Nanobody designs against a Peregrinibacteria immunoglobulin-like domain

A loop tryptophan, set between an aspartate and a methionine, is the most distinctive residue of this site. The target is a bacterial spore germination immunoglobulin-like domain-containing protein from unclassified Candidatus Peregrinibacteria, possibly one domain of it, and the binder is a nanobody. Every structure and effect here comes from computation, not measurement.

Target sequence: MNYLFTFFFFTGLLLTSCIPSDGSTNEDIHVFSPQSKSIVAQTFTIEGEARGYWYFEATFPLRIEDKDGHTLLQSYATAQDDWMTEEYVPFTEELSVEVSEDTPSVLILEKSNPSGLPEHAAEIRIPITITPGLSPPNTP

Starting nanobody: EVQLVESGGGLVQAGESLRLSCAASGSISNILAMGWYRQPPGKQREGVAAISNYGGTEYAESVKGRFAISKANAKNTVYLQMNSLRPEDTAVYYCKVREGRHFYWGQGTQVTVSS

Predicted complex (target, then binder):
């Protein structure tokens, strides 16, 4: 009697285990904004969370590259809470990239790698397009 | 598995000093960071100080200039030198260590500062 109830619960879990492992995703970091393939202004905010071990000394590196792999921005994201944890720690960063036309780009969020060893490296890539849109006038 | 043993806690008068030690042992291969946390009576646990394996340090604003964190690399040991102690420094002090992707806590050592 009670064993049938337990089996139905485990059958539900098996359905969730069919989710494919995508080599372009990383379970240790979630980016809530910008969404993949979105259009962003020259100044935009990134929001997300990463496991504490994605940070080192409270930061992880990030960059933006154009479609040819040229670096448009190199920066860091800072943990908004204690990073010495296995739990997710939020980050929010305002980024600015000056472009003259709609620029297909990739936002790259790198795991901090204090050892420097390639087998400990990880990153997530978020394709975006940066638009000049309405920009404030340049200050002399 | 990593085991952490804190020592050096006790009862002291305001203005005095204590030195805490935390030794890591067990199945360790690469300790990337070590730190000190404290839980004052009736309050949440809070960060005090941390040190990376490259020597970078962080301090809570309330302890800057009074506390100093240091590490003995060959001993897998972190120290907290606590100078100019105040009654508000009264807490259970915990060591925390990052080994690989995992974080380990010590059992805690009591520090009591009387006025």
């Amino acid at each position: 009697m009670n064993y049938l109830f337990t089996f139905f619960f485990f059958t539900g879990l098996l359905l969730t285990s069919c989710i494919p492992s995508d080599g372009s995703t990383n379970e240790d970091i979630h980016v809530f904004s910008p969404q993949s393939k979105s259009i962003v202004a020259q100044t935009f905010t990134i929001e997300g969370e990463a496991r504490g071990y994605w940070y080192f000394e409270a930061t992880f590196p990030l960059r933006i590259e154009d479609k040819d792999g040229h670096t448009l921005l190199q920066s860091y994201a800072t943990a908004q809470d204690d990073w010495m944890t296995e739990e997710y720690v939020p980050f929010t960063e305002e980024l600015s990239v000056e472009v003259s036309e709609d620029t297909p780009s990739v936002l790259i969020l790198e795991k901090s790698n204090p050892s420097g060893l390639p087998e400990h490296a990880a990153e997530i890539r978020i394709p975006i397009t940066i638009t000049p849109g309405l920009s404030p006038p340049n200050t002399p | 598995e990593v085991q952490l043993v804190e020592s050096g806690g006790g009862l002291v008068q305001a203005g005095e000093s204590l030195r805490l030690s935390c030794a890591a042992s067990g199945s360790i291969s690469n300790i990337l960071a070590m730190g000190w946390y404290r839980q004052p009576p009736g309050k949440q646990r809070e960060g005090v100080a941390a040190i990376s394996n490259y020597g970078g340090t962080e301090y809570a604003e309330s302890v800057k200039g009074r506390f100093a964190i240091s590490k003995a690399n060959a001993k897998n040991t972190v120290y907290l030198q606590m100078n100019s102690l105040r009654p508000e420094d009264t807490a259970v002090y915990y060591c925390k260590v990052r080994e690989g992707r995992h974080f380990y806590w010590g059992q805690g050592t009591q520090v009591t500062v009387s006025s």

Numbering is sequential along each chain, with no antibody scheme. At the start, the binder's CDR1 touches target Met84 and Pro114, while CDR2 meets target Phe56, Glu57, Trp83 and Pro114. CDR3 spans target Asp28, Tyr53 and Met84 to Glu86, and the binder's framework Tyr37 hydrogen-bonds to target Asp82. Each design makes changes to the incumbent, the best binder so far, and is compared with it.

Design 1. Binding of the p.Gly56Trp variant is predicted to be far stronger than that of the starting nanobody. The CDR2 glycine only grazes target Glu57, whereas tryptophan lies against target Glu57, Ala58 and Trp83. Binder Ala33 also gains contact with target Trp83, while binder Glu58 loses its hydrogen bond to that residue. The broad indole probably buries surface that glycine leaves uncovered. This design becomes the incumbent.

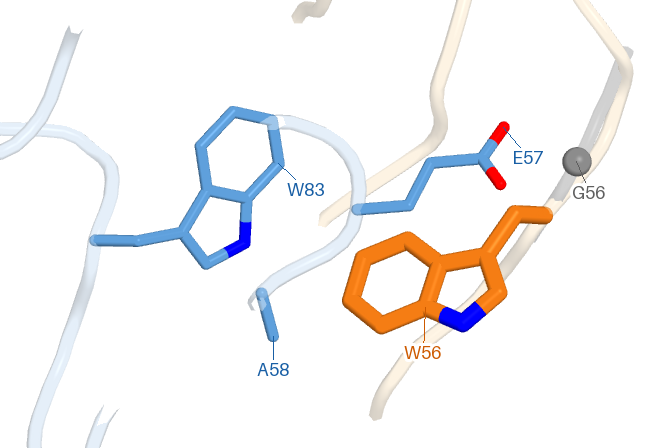
The p.Gly56Trp change beside target Glu57, Ala58 and Trp83, with the old side chain gray, the new one orange and target residues blue. These views use one predicted model apiece and draw its polar contacts as dashes; a bond that most other predictions lack is treated as absent in the text.

Design 2. After p.Arg98Leu, predicted binding deteriorates sharply. The CDR3 arginine hydrogen-bonds to the backbone of target Tyr53 and Tyr55 and rests against Tyr53. With leucine, no reliable complex emerges. A purely nonpolar side chain may be ill suited to a spot lined with polar backbone groups. The incumbent stays.

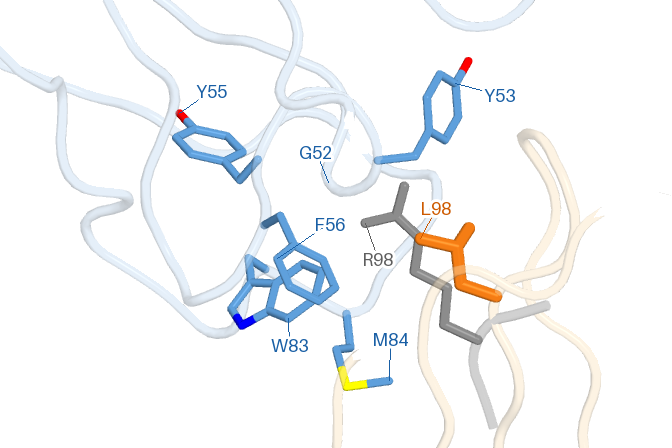
The p.Arg98Leu change with target Tyr53, Tyr55, Phe56 and Trp83.

Design 3. Of the incumbent and the p.Leu32Trp variant, neither is predicted to be the better binder. The CDR1 leucine contacts target Phe56 and Pro114, and tryptophan keeps both while extending to target His120. There seems to be room for a larger ring, but the added contact brings no evident benefit. Leu32 is retained.

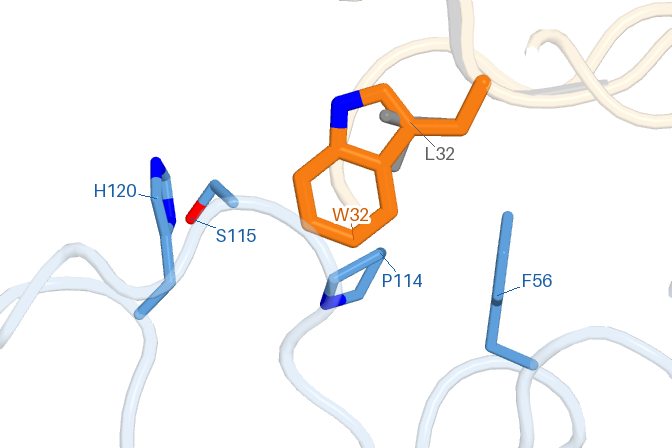
The p.Leu32Trp change near target Phe56, Pro114 and His120, with the old binder laid onto the new pose.

Design 4. Introduced together, p.Ala33Met/p.Trp56Gly/p.Arg98Gln/p.Arg101Lys are a major setback for predicted binding. In CDR1, Met33 adds target Phe56 to alanine's contacts with target Trp83 and Met84. Gly56 trades the indole's packing for a backbone hydrogen bond to target Glu57, and Gln98 loses arginine's bonds to the target backbone. In CDR3, Lys101 stays against target Tyr53 and forms a salt bridge with target Asp28.

Elsewhere, binder Asn30 gains a hydrogen bond to target His120, while binder Leu32 and Ser52 lose their packing against target Pro114 and Glu57, respectively. Design 1 makes the missing tryptophan a likely cause, though the four changes cannot be separated. None is kept.

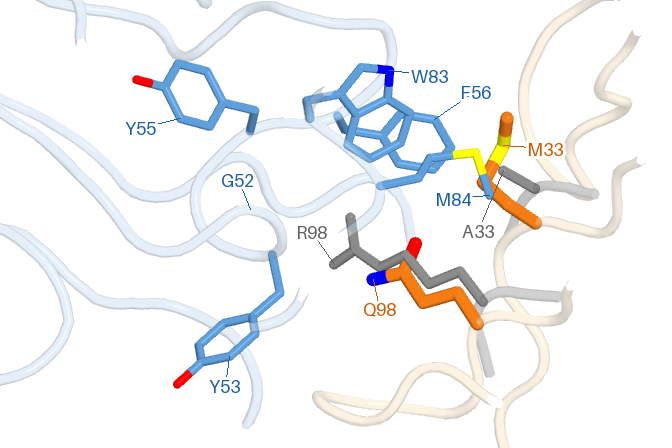
The p.Arg98Gln and p.Ala33Met changes among target Tyr53, Phe56, Trp83 and Met84.

Design 5. When p.Tyr54Phe is introduced, predicted binding improves. The CDR2 tyrosine sits against target Phe56 and hydrogen-bonds to the backbone of target Pro114. Phenylalanine gives up that bond and lies against both residues. A patch made of an aromatic ring and a proline plausibly suits a nonpolar ring, with no hydroxyl to strip of water. This is the new incumbent.

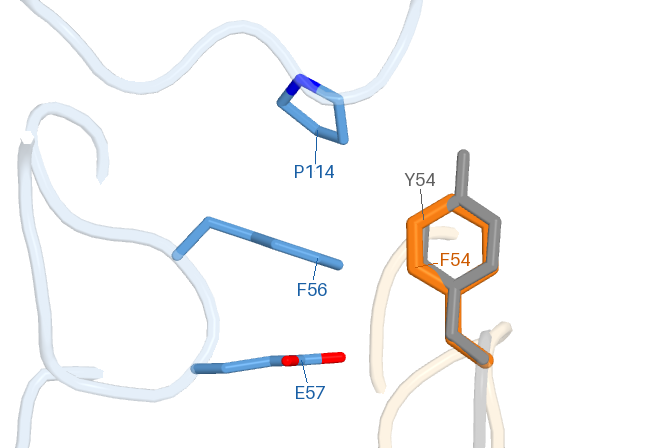
The p.Tyr54Phe change beside target Phe56, Glu57 and Pro114.

Design 6. In the p.Trp56Gly variant, the modelled interaction is greatly weakened. Packing against target Glu57, Ala58 and Trp83 shrinks to a faint touch on Glu57. Binder Glu58 recovers its hydrogen bond to target Trp83, and binder Ala33 loses contact with that residue. This mirrors design 1 and suggests that the recovered bond is a poor substitute for covering the patch. Trp56 stays.

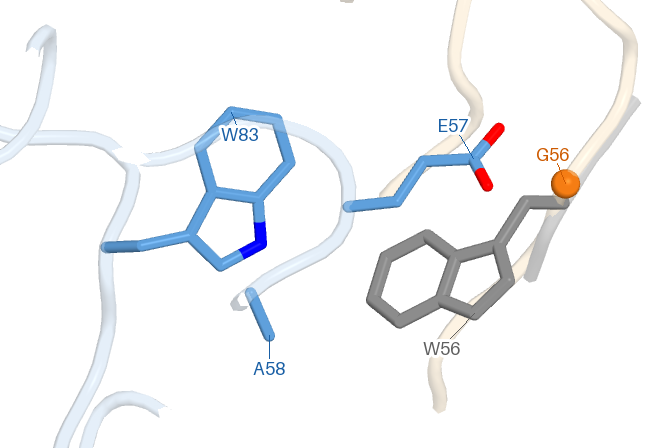
The p.Trp56Gly change beside target Glu57, Ala58 and Trp83.

Design 7. The p.Leu32Val/p.Phe54Pro/p.Arg98Asp/p.Arg101Met variant is predicted to bind far more weakly than the incumbent. Its placement is too uncertain to assign contacts. The changes shrink both side chains that cover target Pro114, put an acid where Arg98 donates hydrogen bonds to the target backbone, and remove the charge that pairs with target Asp28. Any of these could contribute, and the design is dropped.

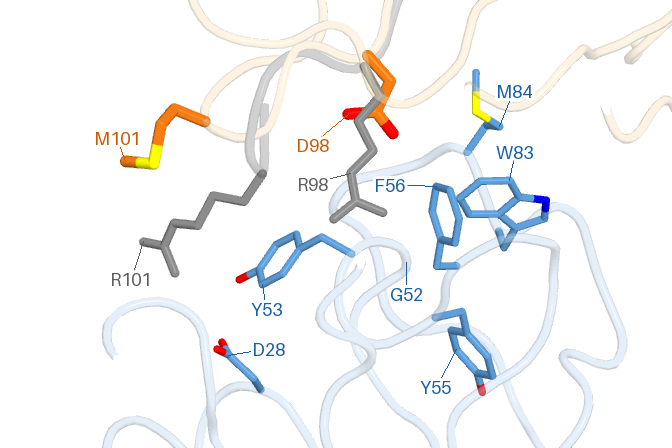
The p.Arg98Asp and p.Arg101Met changes near target Asp28, Tyr53 and Tyr55, with the variant laid onto the earlier design's pose.

Design 8. With p.Leu32Gln/p.Ala33Gly/p.Ser52Arg/p.Phe54Ile, predicted binding falls steeply. No dependable pose is found. In the incumbent, Leu32 and Phe54 cover target Pro114, Ala33 touches target Trp83 and Met84, and the small CDR2 Ser52 hydrogen-bonds to target Glu57. Arginine could in principle pair with that glutamate but may be too long, and the other changes reduce or reshape nonpolar surface. The cause is unresolved, and the incumbent stands.

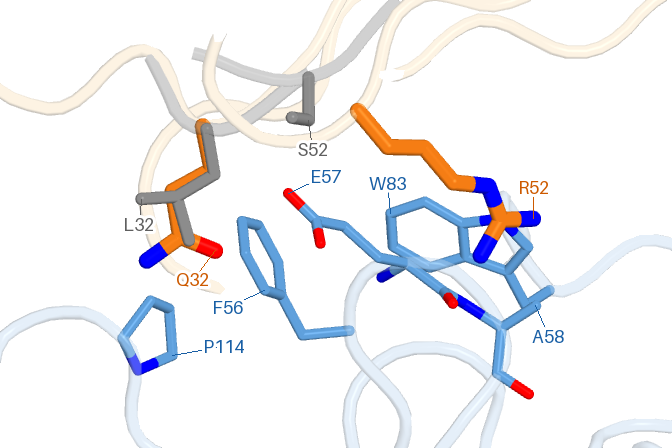
The p.Ser52Arg and p.Leu32Gln changes near target Phe56, Glu57 and Pro114, with the variant laid onto the earlier design's pose.

Design 9. Between the incumbent and the p.Arg101Tyr variant, the better predicted binder is the incumbent, by a wide margin. Arginine rests on target Tyr53 and forms a salt bridge with target Asp28. Tyrosine keeps the Tyr53 contact and reaches target Lys111 and His120, but the salt bridge is gone, as is the contact between binder Ala33 and target Trp83. The positive charge appears to be worth more than the extra packing, and Arg101 remains.

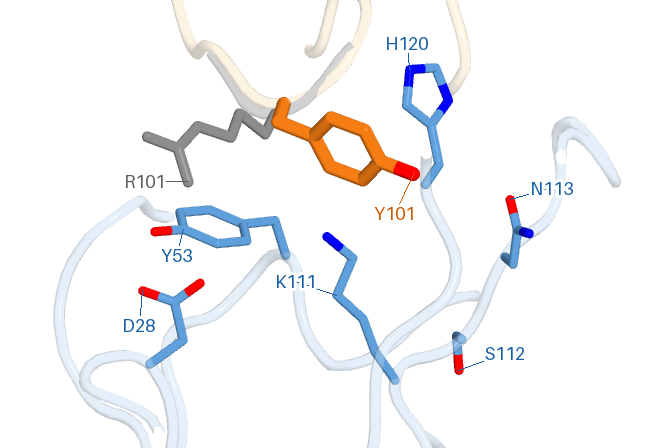
The p.Arg101Tyr change among target Asp28, Tyr53, Lys111 and His120.

Design 10. The combination p.Asn30Met/p.Met34Trp/p.Ser52Thr/p.Arg98Gln is an improvement for predicted binding. In CDR1, Met30 reaches target Ser115 where asparagine has no stable contact, and Trp34, like the methionine it replaces, only brushes target Met84. Thr52 keeps serine's contacts with target Phe56 and Glu57, hydrogen bond included, and adds target Trp83, presumably through its methyl group. Gln98 gives up arginine's backbone bonds and sits loosely near target Tyr53, Phe56, Trp83 and Met84.

Binder Lys96 also gains a salt bridge with target Asp82, while binder Ala33 loses contact with target Trp83. No single change can take the credit. Arginine is evidently not essential at position 98 in this setting, and glutamine's polarity may be what sets it apart from leucine. All four changes pass into the new incumbent.

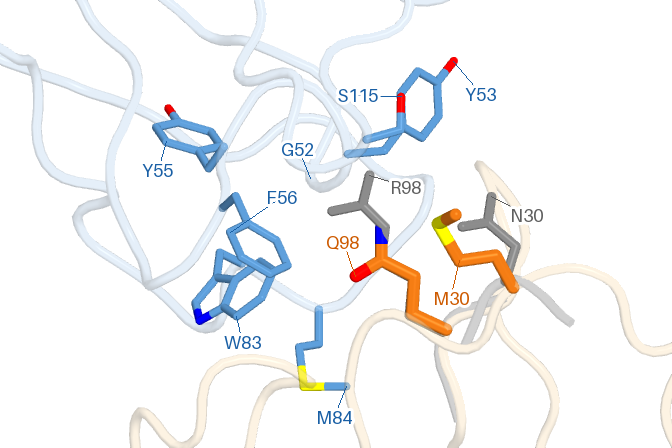
The p.Arg98Gln and p.Asn30Met changes with target Tyr53, Phe56, Trp83, Met84 and Ser115.

Design 11. When p.Gly55Asp enters the incumbent, predicted binding is essentially unchanged. Neither residue makes lasting contact with the target from this CDR2 position, although neighbouring Trp56 loses its contact with target Ala58. The new charge probably faces solvent, where it matters little. Gly55 is retained.

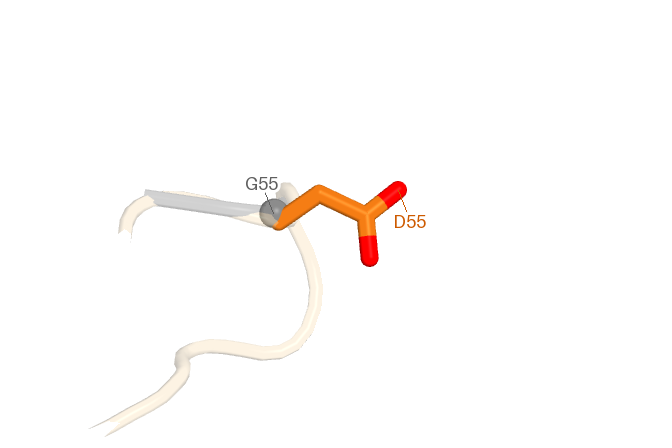
The p.Gly55Asp change, with no target residue close enough to be drawn.

Design 12. In the p.Met30Asp/p.Trp34Met/p.Thr52Ser/p.Trp56Gly variant, the computed interaction is much weaker. The binder cannot be placed with confidence. The changes remove the methionine against target Ser115 and cut back both CDR2 side chains that touch target Trp83, while position 34 has little direct contact to lose. Design 6 suggests that losing Trp56 could be enough, leaving the others' share unknown. The incumbent is unchanged.

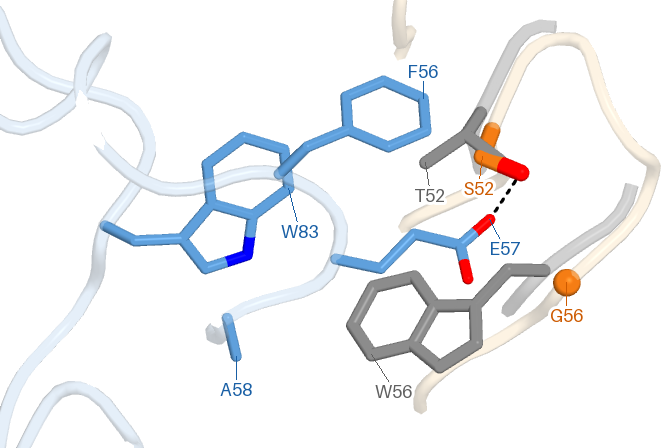
The p.Thr52Ser and p.Trp56Gly changes beside target Phe56, Glu57, Ala58 and Trp83.

Design 13. For p.Thr52Lys, binding is predicted to be far weaker than the incumbent's. Threonine nestles among target Phe56, Glu57 and Trp83 and hydrogen-bonds to Glu57, whereas lysine yields no trustworthy pose. A nearby acid does not guarantee a useful salt bridge. The space probably fits a short hydroxyl side chain but not a long charged one, which also agrees with the Arg52 in design 8. Thr52 stays.

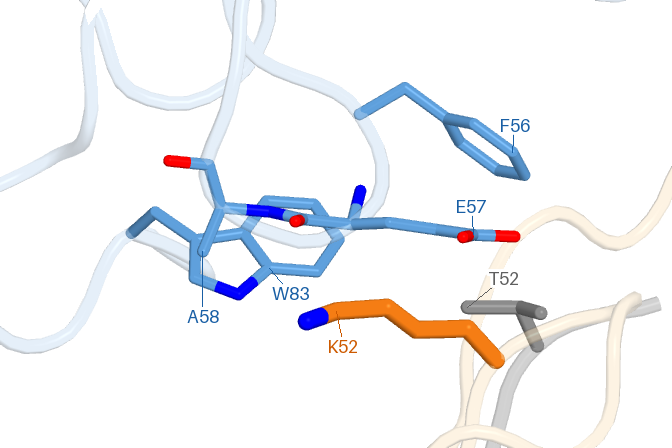
The p.Thr52Lys change among target Phe56, Glu57, Ala58 and Trp83.

Design 14. Following p.Leu32Arg/p.Gly35Arg/p.Phe54Leu/p.Phe103Asp, predicted binding deteriorates heavily. No settled arrangement is found. In the incumbent, CDR3 Phe103 lies across target Tyr53, Met84, Thr85 and Glu86, so aspartate would remove a ring and bring an acid near an acid. The arginines add bulk and charge near target Pro114 and Met84, and Leu54 removes the ring against target Phe56. These possible costs are not isolated, and nothing is carried forward.

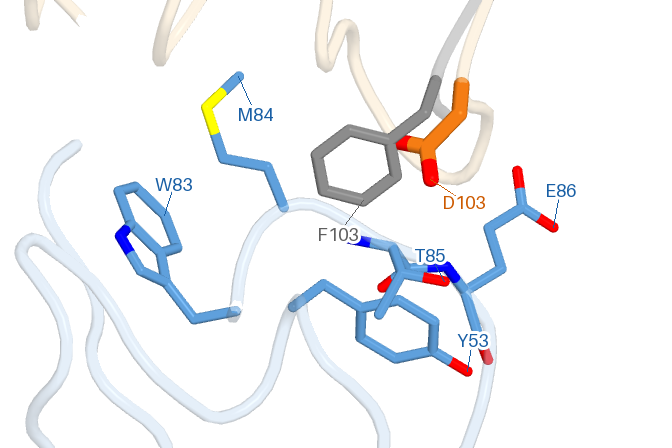
The p.Phe103Asp change near target Tyr53, Met84, Thr85 and Glu86, with the variant laid onto the earlier design's pose.

Design 15. Set against p.Trp34Met/p.Thr52Ser/p.Trp56Gly/p.Arg101Lys, the incumbent is by far the better predicted binder. The variant's contacts cannot be reliably assigned. As in design 12, it lacks the indole and the threonine methyl beside target Trp83, and keeping Met30 does not rescue it. Lysine preserves the charge facing target Asp28, so the missing Trp56 is the likelier explanation. The design is discarded.

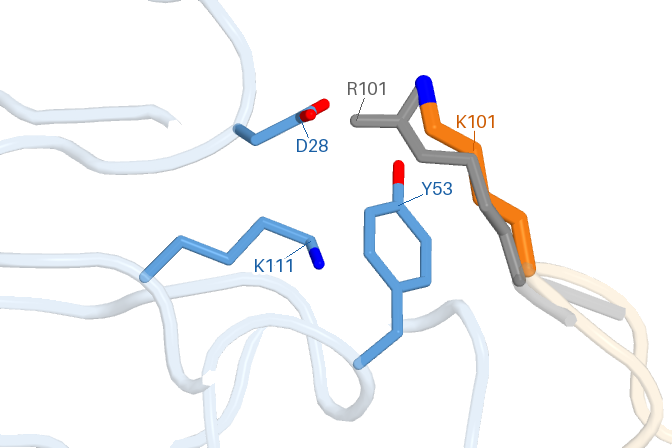
The p.Arg101Lys change near target Asp28, Tyr53 and Lys111, with the variant laid onto the earlier design's pose.

Design 16. Taken together, p.Leu32Val/p.Gly35Tyr/p.Phe54Met/p.Arg101Lys are a large setback for predicted binding. The pose is uncertain even though Trp56 is present. Valine and methionine alter the cover over target Pro114, and tyrosine may crowd the CDR1 spot where glycine skims target Met84. Lys101 again keeps its charge, but it appears only alongside other changes, so its own effect is unknown. The incumbent holds.

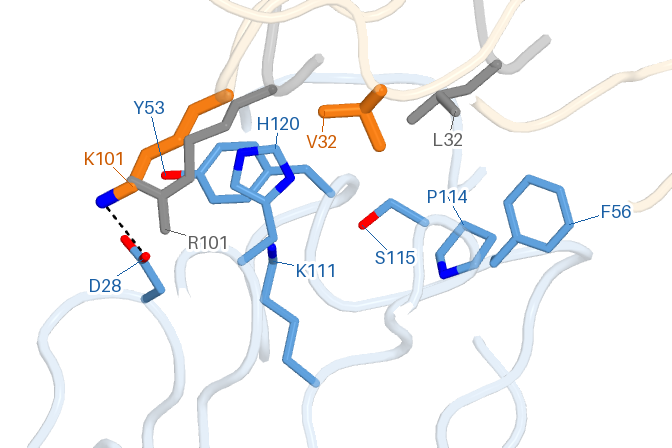
The p.Arg101Lys and p.Leu32Val changes with target Asp28, Tyr53, Phe56 and Pro114.

Design 17. When p.Ala33Pro/p.Asn53Phe/p.Lys96Asn/p.Phe103Leu are introduced, predicted binding is severely weakened. No convincing complex forms in the prediction. Ala33, Lys96 and Phe103 all touch target Met84 in the incumbent, so three changes converge on one residue, and asparagine cannot keep lysine's salt bridge to target Asp82. Phe53 adds bulk where the CDR2 asparagine only skirts target Phe56. Disruption around target Met84 is a plausible reading, and none of the changes is kept.

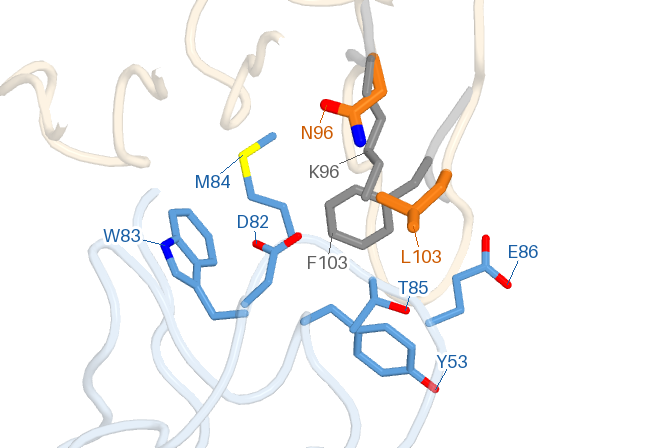
The p.Phe103Leu and p.Lys96Asn changes near target Tyr53, Asp82, Met84 and Glu86, with the variant laid onto the earlier design's pose.

Design 18. In the p.Lys96Gly variant, the predicted interaction is greatly weakened. The CDR3 lysine forms a salt bridge with target Asp82, hydrogen-bonds to the backbone of target Met84 and lies against that residue. Glycine can supply none of these side-chain contacts, and no well-defined pose remains. Lysine's reach and charge probably both matter, though glycine may also loosen the base of CDR3. Lys96 stays.

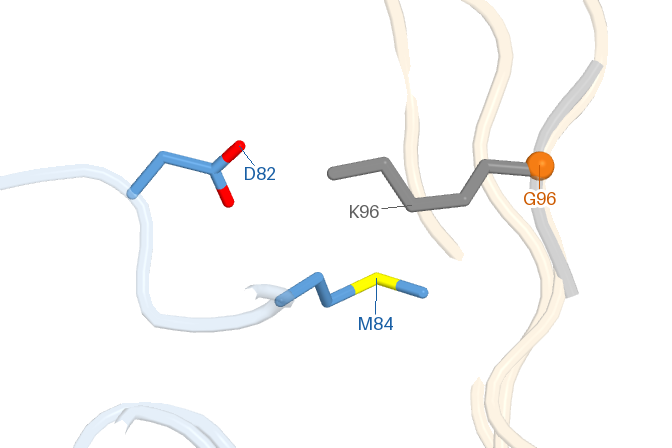
The p.Lys96Gly change beside target Asp82 and Met84, with the variant laid onto the earlier design's pose.

The overall best is design 10, which carries p.Asn30Met/p.Met34Trp/p.Ser52Thr/p.Tyr54Phe/p.Gly56Trp/p.Arg98Gln relative to the start. Its interface is modelled with confidence, and it is predicted to bind far better than the starting nanobody.

Final nanobody: EVQLVESGGGLVQAGESLRLSCAASGSISMILAWGWYRQPPGKQREGVAAITNFGWTEYAESVKGRFAISKANAKNTVYLQMNSLRPEDTAVYYCKVQEGRHFYWGQGTQVTVSS

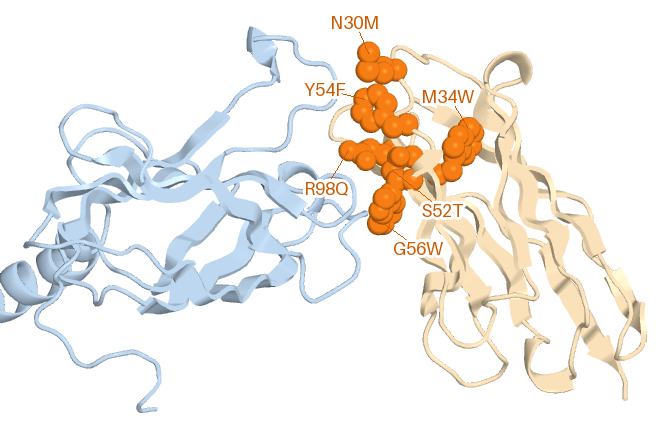
The whole final complex, with the target pale blue, the binder pale orange and side chains that differ from the start as orange spheres.

For this target, the predictions favor ring packing combined with well-placed positive charges. The clearest preference is for tryptophan over glycine at binder position 56, covering target Glu57, Ala58 and Trp83. They also favor phenylalanine over tyrosine at binder 54, against target Phe56 and Pro114, and a short hydroxyl side chain at binder 52. Binder Lys96 and Arg101 supply the charges, facing target Asp82 and Asp28, respectively.

Binder Phe103 across target Tyr53 and Met84 to Glu86, His102 bonded to target Glu86, and Tyr37 bonded to target Asp82 complete the main interface, though none is tested alone. Binder Met30, Trp34, Thr52 and Gln98 are supported only as a group. Tryptophan at binder 32 and aspartate at 55 are tolerated without predicted gain.

The predictions argue against glycine at binder 56 or 96, lysine at 52, leucine at 98 and tyrosine at 101. With less certainty, they also disfavor bulk at binder 35 and replacing several established contact residues at once.